Designing a nanobody against a Methylovorus glucosotrophus phage regulatory protein

This site on a phage regulatory protein from Methylovorus glucosotrophus posed a mixed chemical problem. Its helices and loops set leucines, isoleucines and alanines beside acidic and basic groups, so a nanobody had to cover greasy surface without stranding a charge. All structures and binding changes described here came from computation, and none was checked by experiment.

Target: MFRMDKHQKNVVDQVISLIEGGRPALAAALDISEQAIHKWVKSGRIPTERVRDVEELINFQITRYEMRPDIYGTQPENKAA

Starting nanobody: QVQLQESGGGLVQPGGSLRLSCAASGLRFSVIRMSWYRQAPGKERELVATTNVIIGNTQYADSVKGRFTISRDNAKNTVSLQMNSLKPEDTAVYYCNLRAIYGGGRYDYWGQGTQVTVSS

Computed backbone of the complex, before any changes:
């Protein structure tokens, strides 16, 4: 069995992996505490009110449809970044 | 109040080089993106170069790829645009733009612009 990249756990971990400087940098960019980021990691969810900000921070590399499919549903066809 | 000041514009011959700089003051927010735009007379403002300061990627307009380089200096809170192999069609007013996200809002800050003229 070949081991894959360990950055591919939940969507919050995937977002953090894109950010130079990790969790502290994400917290600073959003002007929130690292404790808030820790709660996101624990829950595996980005709060509804933060989804669009995070999406934009990472240049749409992970979209709102991937972050919160429970809210936004499936991505419409031909959605480009 | 946030203020952006561009510098480095001027008159240059075709094939020449200029380096633009944009210094920000009064900034209380995390900036997520720093960009240069330009507007030639009678034309719409167009994106020239942009850098996402969170993920570290950079994008350029096709017309300037290979000739222009955007860079930032975190210690001085500045963004620069190195412009090489300048052509007459690069003549425009160049504007610095900073984008920030704060409290659920999105804010764009613009400089006053600096003139670049490429003329034989």
């Amino acid at each position: 069995m070949f081991r894959m990249d360990k950055h591919q756990k939940n969507v919050v971990d995937q977002v953090i992996s894109l950010i130079e400087g990790g969790r502290p940098a994400l917290a600073a960019a959003l002007d929130i505490s690292e404790q808030a980021i820790h709660k996101w990691v624990k829950s595996g969810r980005i709060p509804t009110e933060r989804v669009r900000d995070v999406e934009e921070l990472i240049n749409f590399q992970i979209t709102r449809y991937e972050m919160r499919p429970d809210i936004y549903g499936t991505q419409p066809e031909n959605k480009a970044a | 109040q946030v203020q952006l000041q561009e510098s480095g514009g001027g008159l240059v011959q075709p094939g020449g080089s200029l380096r633009l700089s944009c210094a920000a003051s009064g900034l209380r927010f995390s900036v997520i993106r720093m960009s240069w735009y330009r507007q030639a007379p009678g034309k719409e403002r167009e994106l020239v170069a942009t850098t996402n300061v969170i993920i570290g990627n950079t994008q350029y307009a096709d017309s300037v790829k290979g000739r222009f380089t955007i860079s930032r200096d975190n210690a001085k809170n500045t963004v620069s645009l190195q412009m090489n192999s300048l052509k007459p069609e690069d003549t425009a007013v160049y504007y610095c733009n900073l984008r920030a996200i704060y409290g659920g809002g999105r804010y764009d800050y613009w400089g006053q612009g600096t003139q670049v003229t490429v003329s034989s």

Numbering is sequential along each chain, with no antibody scheme. Every edit is in the binder, and each mutant was made from and compared with the current lead, initially the starting design.

S30P with R33S ranked much lower. In CDR1, S30 had hydrogen-bonded to the target's A28 backbone, and R33 had formed a salt bridge with target E56. Proline lacks the hydroxyl and serine the charge and reach, which may explain why the mutant could not be placed reliably.

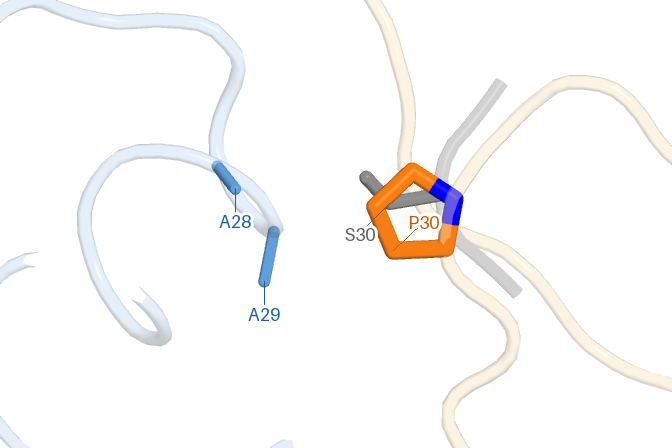
S30P beside target A28 and A29, with the old side chain gray, the new one orange and target residues blue. Dashes in these pictures mark polar contacts in a single prediction; the text counts only contacts that most of the models share.

S30I with G56S was predicted to be neutral, leaving the current lead unchanged. I30 traded serine's hydrogen bond for nonpolar contact with target A29, L30 and L57, while CDR2 position 56 still only grazed target E20. Binder I55 gained contact with target N59, and N52 lost its bond to the target's L57 backbone. Gains and losses may have cancelled.

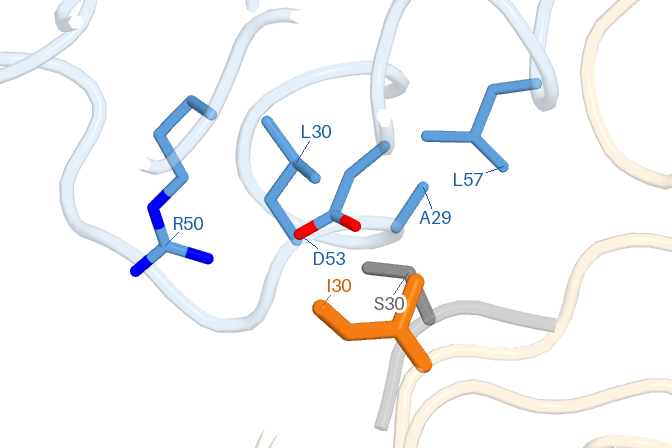
S30I near target A29, L30 and L57, with the old binder overlaid on the new pose.

Q59N, I101H, G104N and R106Y together were predicted to be severely damaging. Binder Q59 and G104 had been marginal, but in CDR3, I101 had rested against target D53 and E56, and R106 had formed salt bridges with both. Tyrosine cannot replace that charge, a plausible reason why no dependable pose emerged.

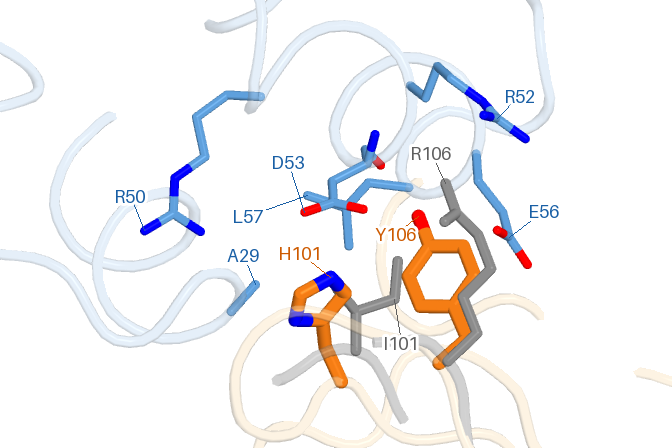
I101H and R106Y overlaid on the earlier pose, near target R52, D53, E56 and L57.

I32D with G104N ranked lower and gave an uncertain pose. I32 in CDR1 had lain against target E56 and L57. Aspartate would put a negative charge beside an acid and a leucine, probably a poor match, although G104N may have contributed.

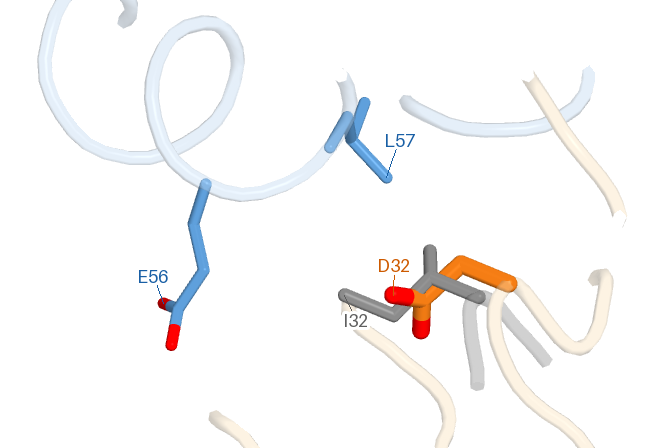
I32D beside target E56 and L57.

I55M with R106T was predicted to be deleterious, with no trustworthy placement. I55 in CDR2 had covered target L18 and I58. Methionine is also nonpolar but more flexible, while threonine at 106 gave up the salt bridges to target D53 and E56. Either could have been responsible.

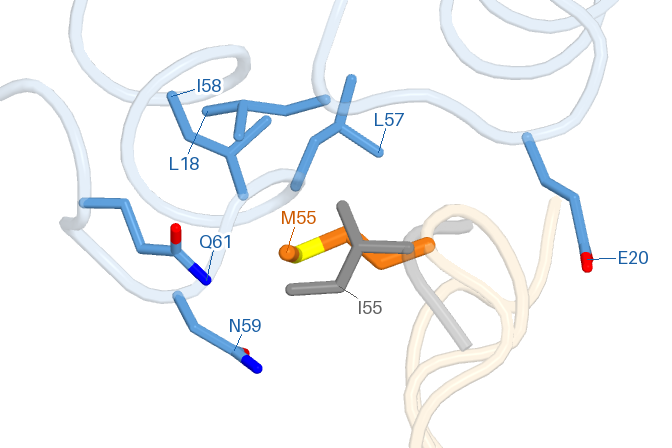
I55M near target L18, L57 and I58.

N57T with G103N ranked much higher and became the current lead. CDR2 position 57 skimmed target N59 and Q61 both before and after. G103 had made no steady contact, whereas N103 lightly approached target R50 and D53, and neighboring G104 gained a backbone hydrogen bond to D53. Replacing a flexible glycine may have settled CDR3, though the edits were not tested separately.

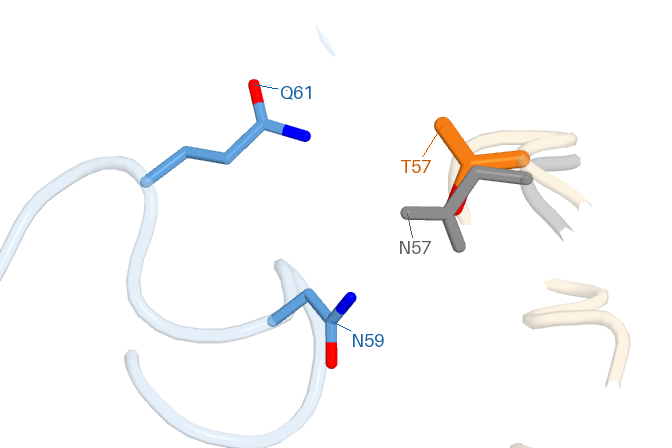
N57T beside target N59 and Q61.

R33Y with I54L was predicted to be beneficial, and both were carried forward. In the current lead, R33 had only hydrogen-bonded to target N59. Y33 also bonded there, reached the backbones of target E56 and N59, and laid its ring against both. In CDR2, L54 kept isoleucine's contacts with target I19 and L57 and its backbone bond to E20, while extending to A25 and A29. Binder I101 gained target L57 and N103 gained a backbone bond to target D53. Fuller coverage apparently outweighed the loss of S30's hydrogen bond.

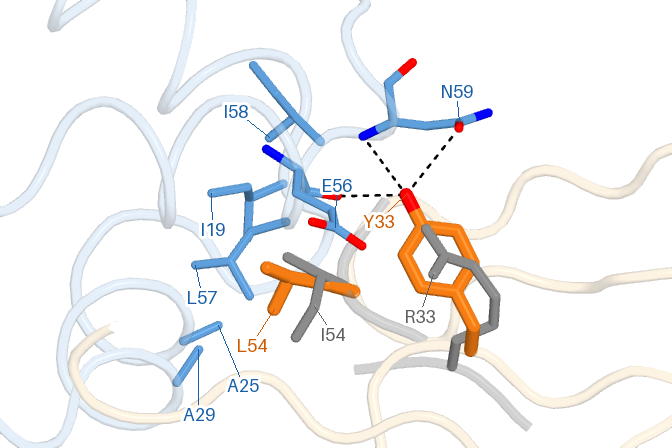
I54L and R33Y among target I19, A25, A29, E56, L57 and N59.

R28T, V53F, A100R and D108N ranked higher as a set and gave the next lead. None of these positions had steadily touched the target, and afterward only F53 in CDR2 brushed target E20. Framework R72 gained a salt bridge with E20, while binder Y102 lost a hydrogen bond to target D31. The contacts did not reveal which edit helped.

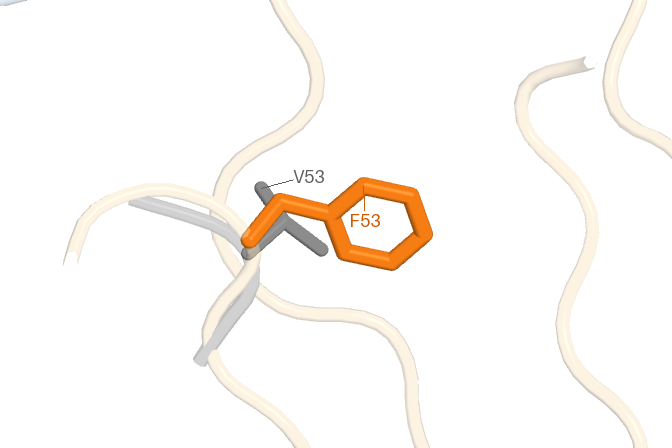
V53F, with no target residue close enough to be drawn.

S30Y, L54T, Q59Y and Y102F were predicted to be strongly deleterious. Y30 gained contact with target A28 and A29, F102 stayed against target D31, and binder position 59 lost only a faint contact. T54 kept target I19 and the E20 backbone bond but left A25, A29 and L57. A short, polar side chain on that greasy patch was the likeliest cost.

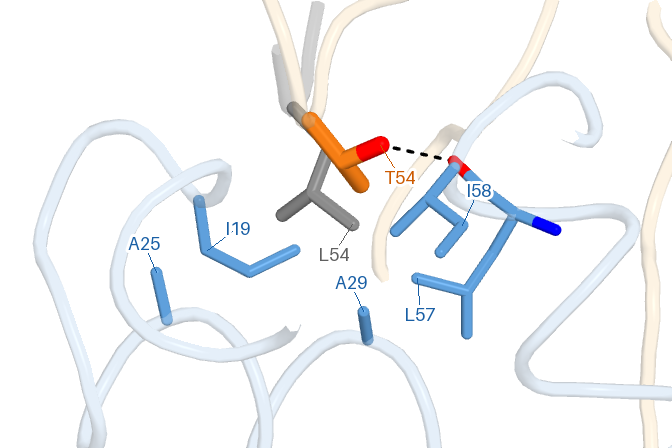
L54T near target I19, A25, A29 and L57.

S30I, F53Y, N103S and G104S ranked far lower. Positions 30 and 53 stayed peripheral. N103 had hydrogen-bonded to target R50 and D53, but the shorter serine reached only D53, and S104 lost glycine's backbone bond to that residue. Binder Y33 also lost its bonds to target N59. New contacts from CDR2 to N59 apparently did not compensate.

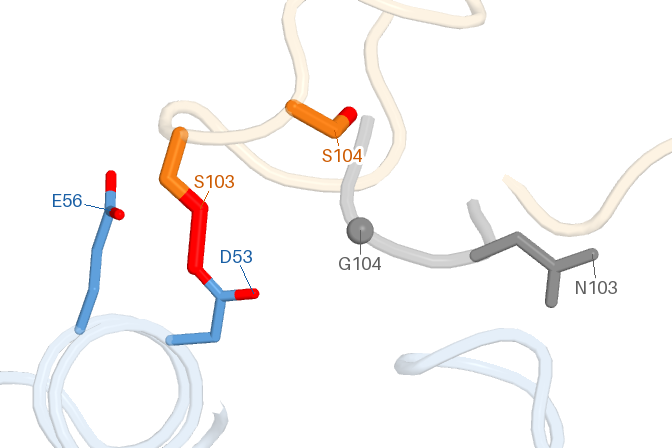
N103S and G104S near target D53 and E56, with the old binder overlaid on the new pose.

S30P, I32L, L54I and N103G were predicted to be highly damaging. P30 settled against target A28, but L32 lost target A29, I54 lost A25 and A29, and G103 lost the bonds to R50 and D53. Leucine and isoleucine differ only in branching, so the thinner contacts at 32 and 54 suggested that shape mattered alongside greasiness.

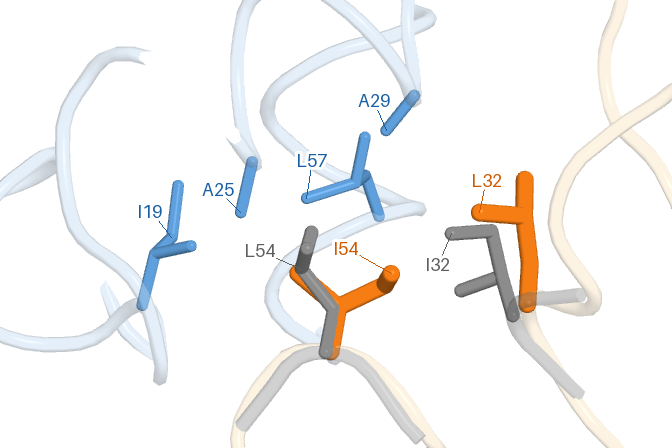
L54I and I32L near target I19, A25, A29 and L57.

Y33I, L54V, I55T and N103G ranked well below the current lead. I33 lost tyrosine's hydrogen bonds and scarcely reached target E56. V54 fell short of target A25, T55 exchanged target L18 and I19 for a hydrogen bond to N59, and G103 again lost its bonds. Smaller side chains seemed to weaken several patches at once.

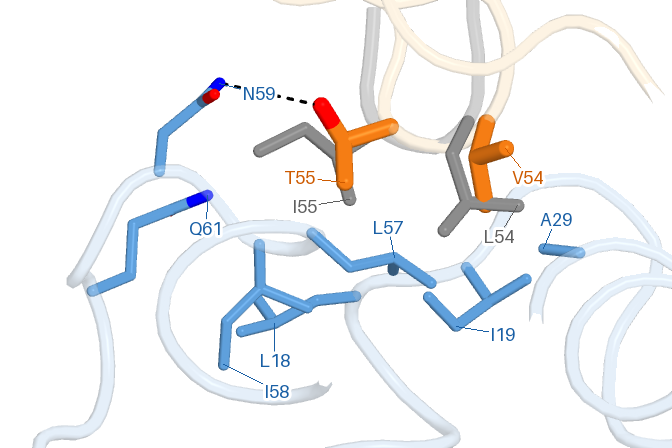
L54V and I55T near target L18, I19, A29, L57, I58 and N59.

Y33L with I55Y was predicted to be very deleterious, and the pose became unreliable. Leucine could not supply the hydroxyl that Y33 had offered to target E56 and N59. Tyrosine may also have been too bulky where I55 had nestled against target L18, I19 and I58.

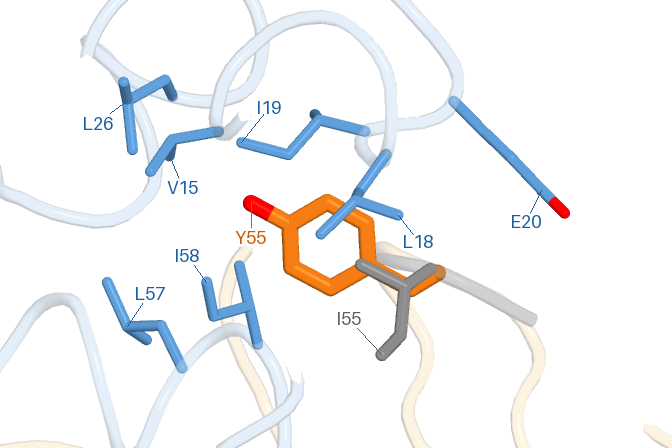
I55Y overlaid on the earlier pose, near target L18, I19 and I58.

L54W with R106Y ranked much lower and had no convincing placement. Tryptophan may have overfilled the space L54 had occupied among target I19, A25, A29 and L57. R106Y also removed the charge facing target D53 and E56, so bulk alone could not be blamed.

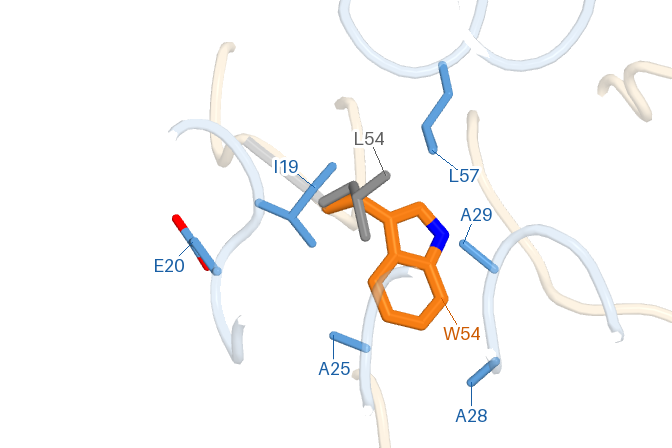
L54W near target I19, A25, A29 and L57.

G56V with I101A was predicted to be strongly damaging. V56 pressed against target E20, which glycine had only skirted. A101 kept target E56 but lost D53 and L57, and binder R106 lost its salt bridge to D53 and its bond to the target's R52 backbone. Isoleucine's bulk may have helped hold that arginine in place.

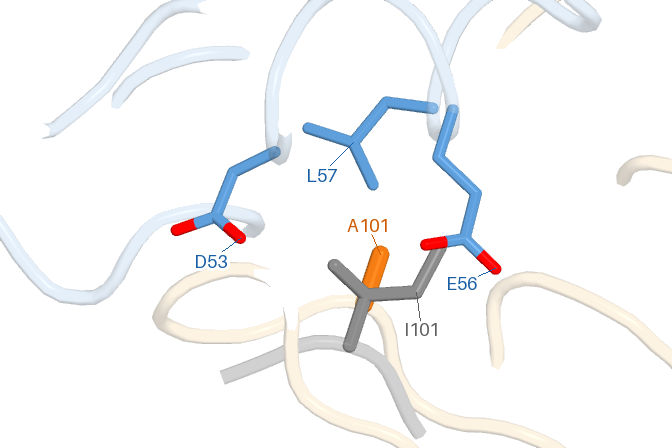
I101A near target D53, E56 and L57.

I32V with Y102P ranked far lower. The shorter V32 kept target L57 but lost A29, and P102 gave up tyrosine's contact with target D31. Binder Y33's ring contacts and R106's bond to the target's R52 backbone also went, suggesting a disturbance across both CDR1 and CDR3.

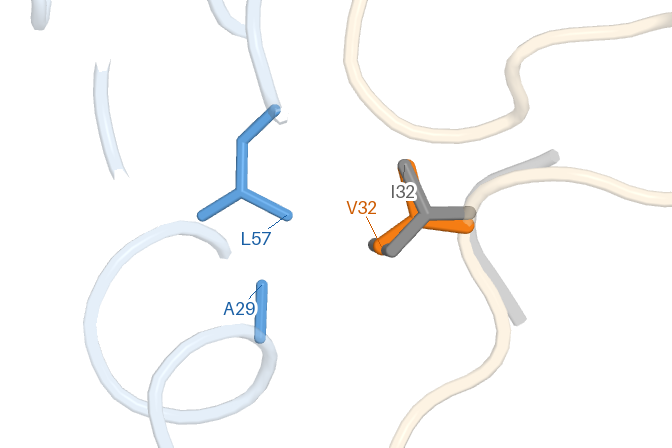
I32V beside target A29 and L57.

The best design overall carried R28T, R33Y, V53F, I54L, N57T, A100R, G103N and D108N. It ranked far higher than the start, and its interface was predicted with confidence.

Final nanobody: QVQLQESGGGLVQPGGSLRLSCAASGLTFSVIYMSWYRQAPGKERELVATTNFLIGTTQYADSVKGRFTISRDNAKNTVSLQMNSLKPEDTAVYYCNLRRIYNGGRYNYWGQGTQVTVSS

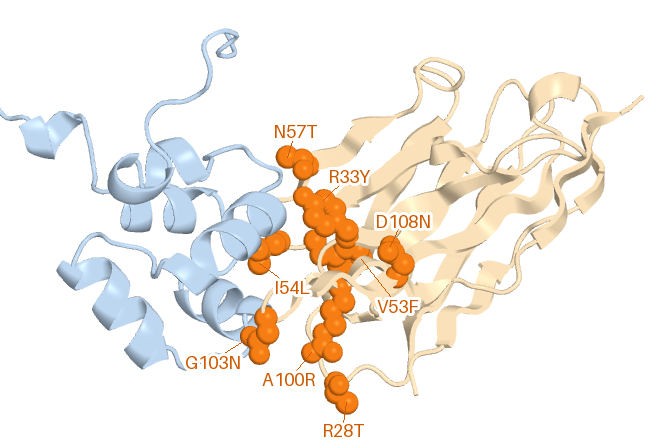
The final complex, with the target pale blue, the binder pale orange and side chains that differ from the start as orange spheres.

The predictions favored well-fitted aliphatic side chains over the target's nonpolar patch: binder I32 on target A29 and L57, L54 across I19, A25, A29 and L57, and I55 on L18, I19 and I58. Around target D53 and E56, they favored positive charge from binder R99 and R106, with I101 providing bulk alongside. Binder Y33 offered a ring and hydroxyl to target E56 and N59, N103 and G104 supplied hydrogen bonds around target R50 and D53, and Y102 covered target D31. Binder N52 bonded to the target's L57 backbone, and R72 paired with target E20.

Because edits always came in groups, individual preferences remained inferences. The predictions argued against acid at binder position 32, smaller or polar residues at 54, 55 and 101, large aromatics at 54 or 55, and proline at 102. Every mutant that replaced R106 ranked lower and lost a reliable pose.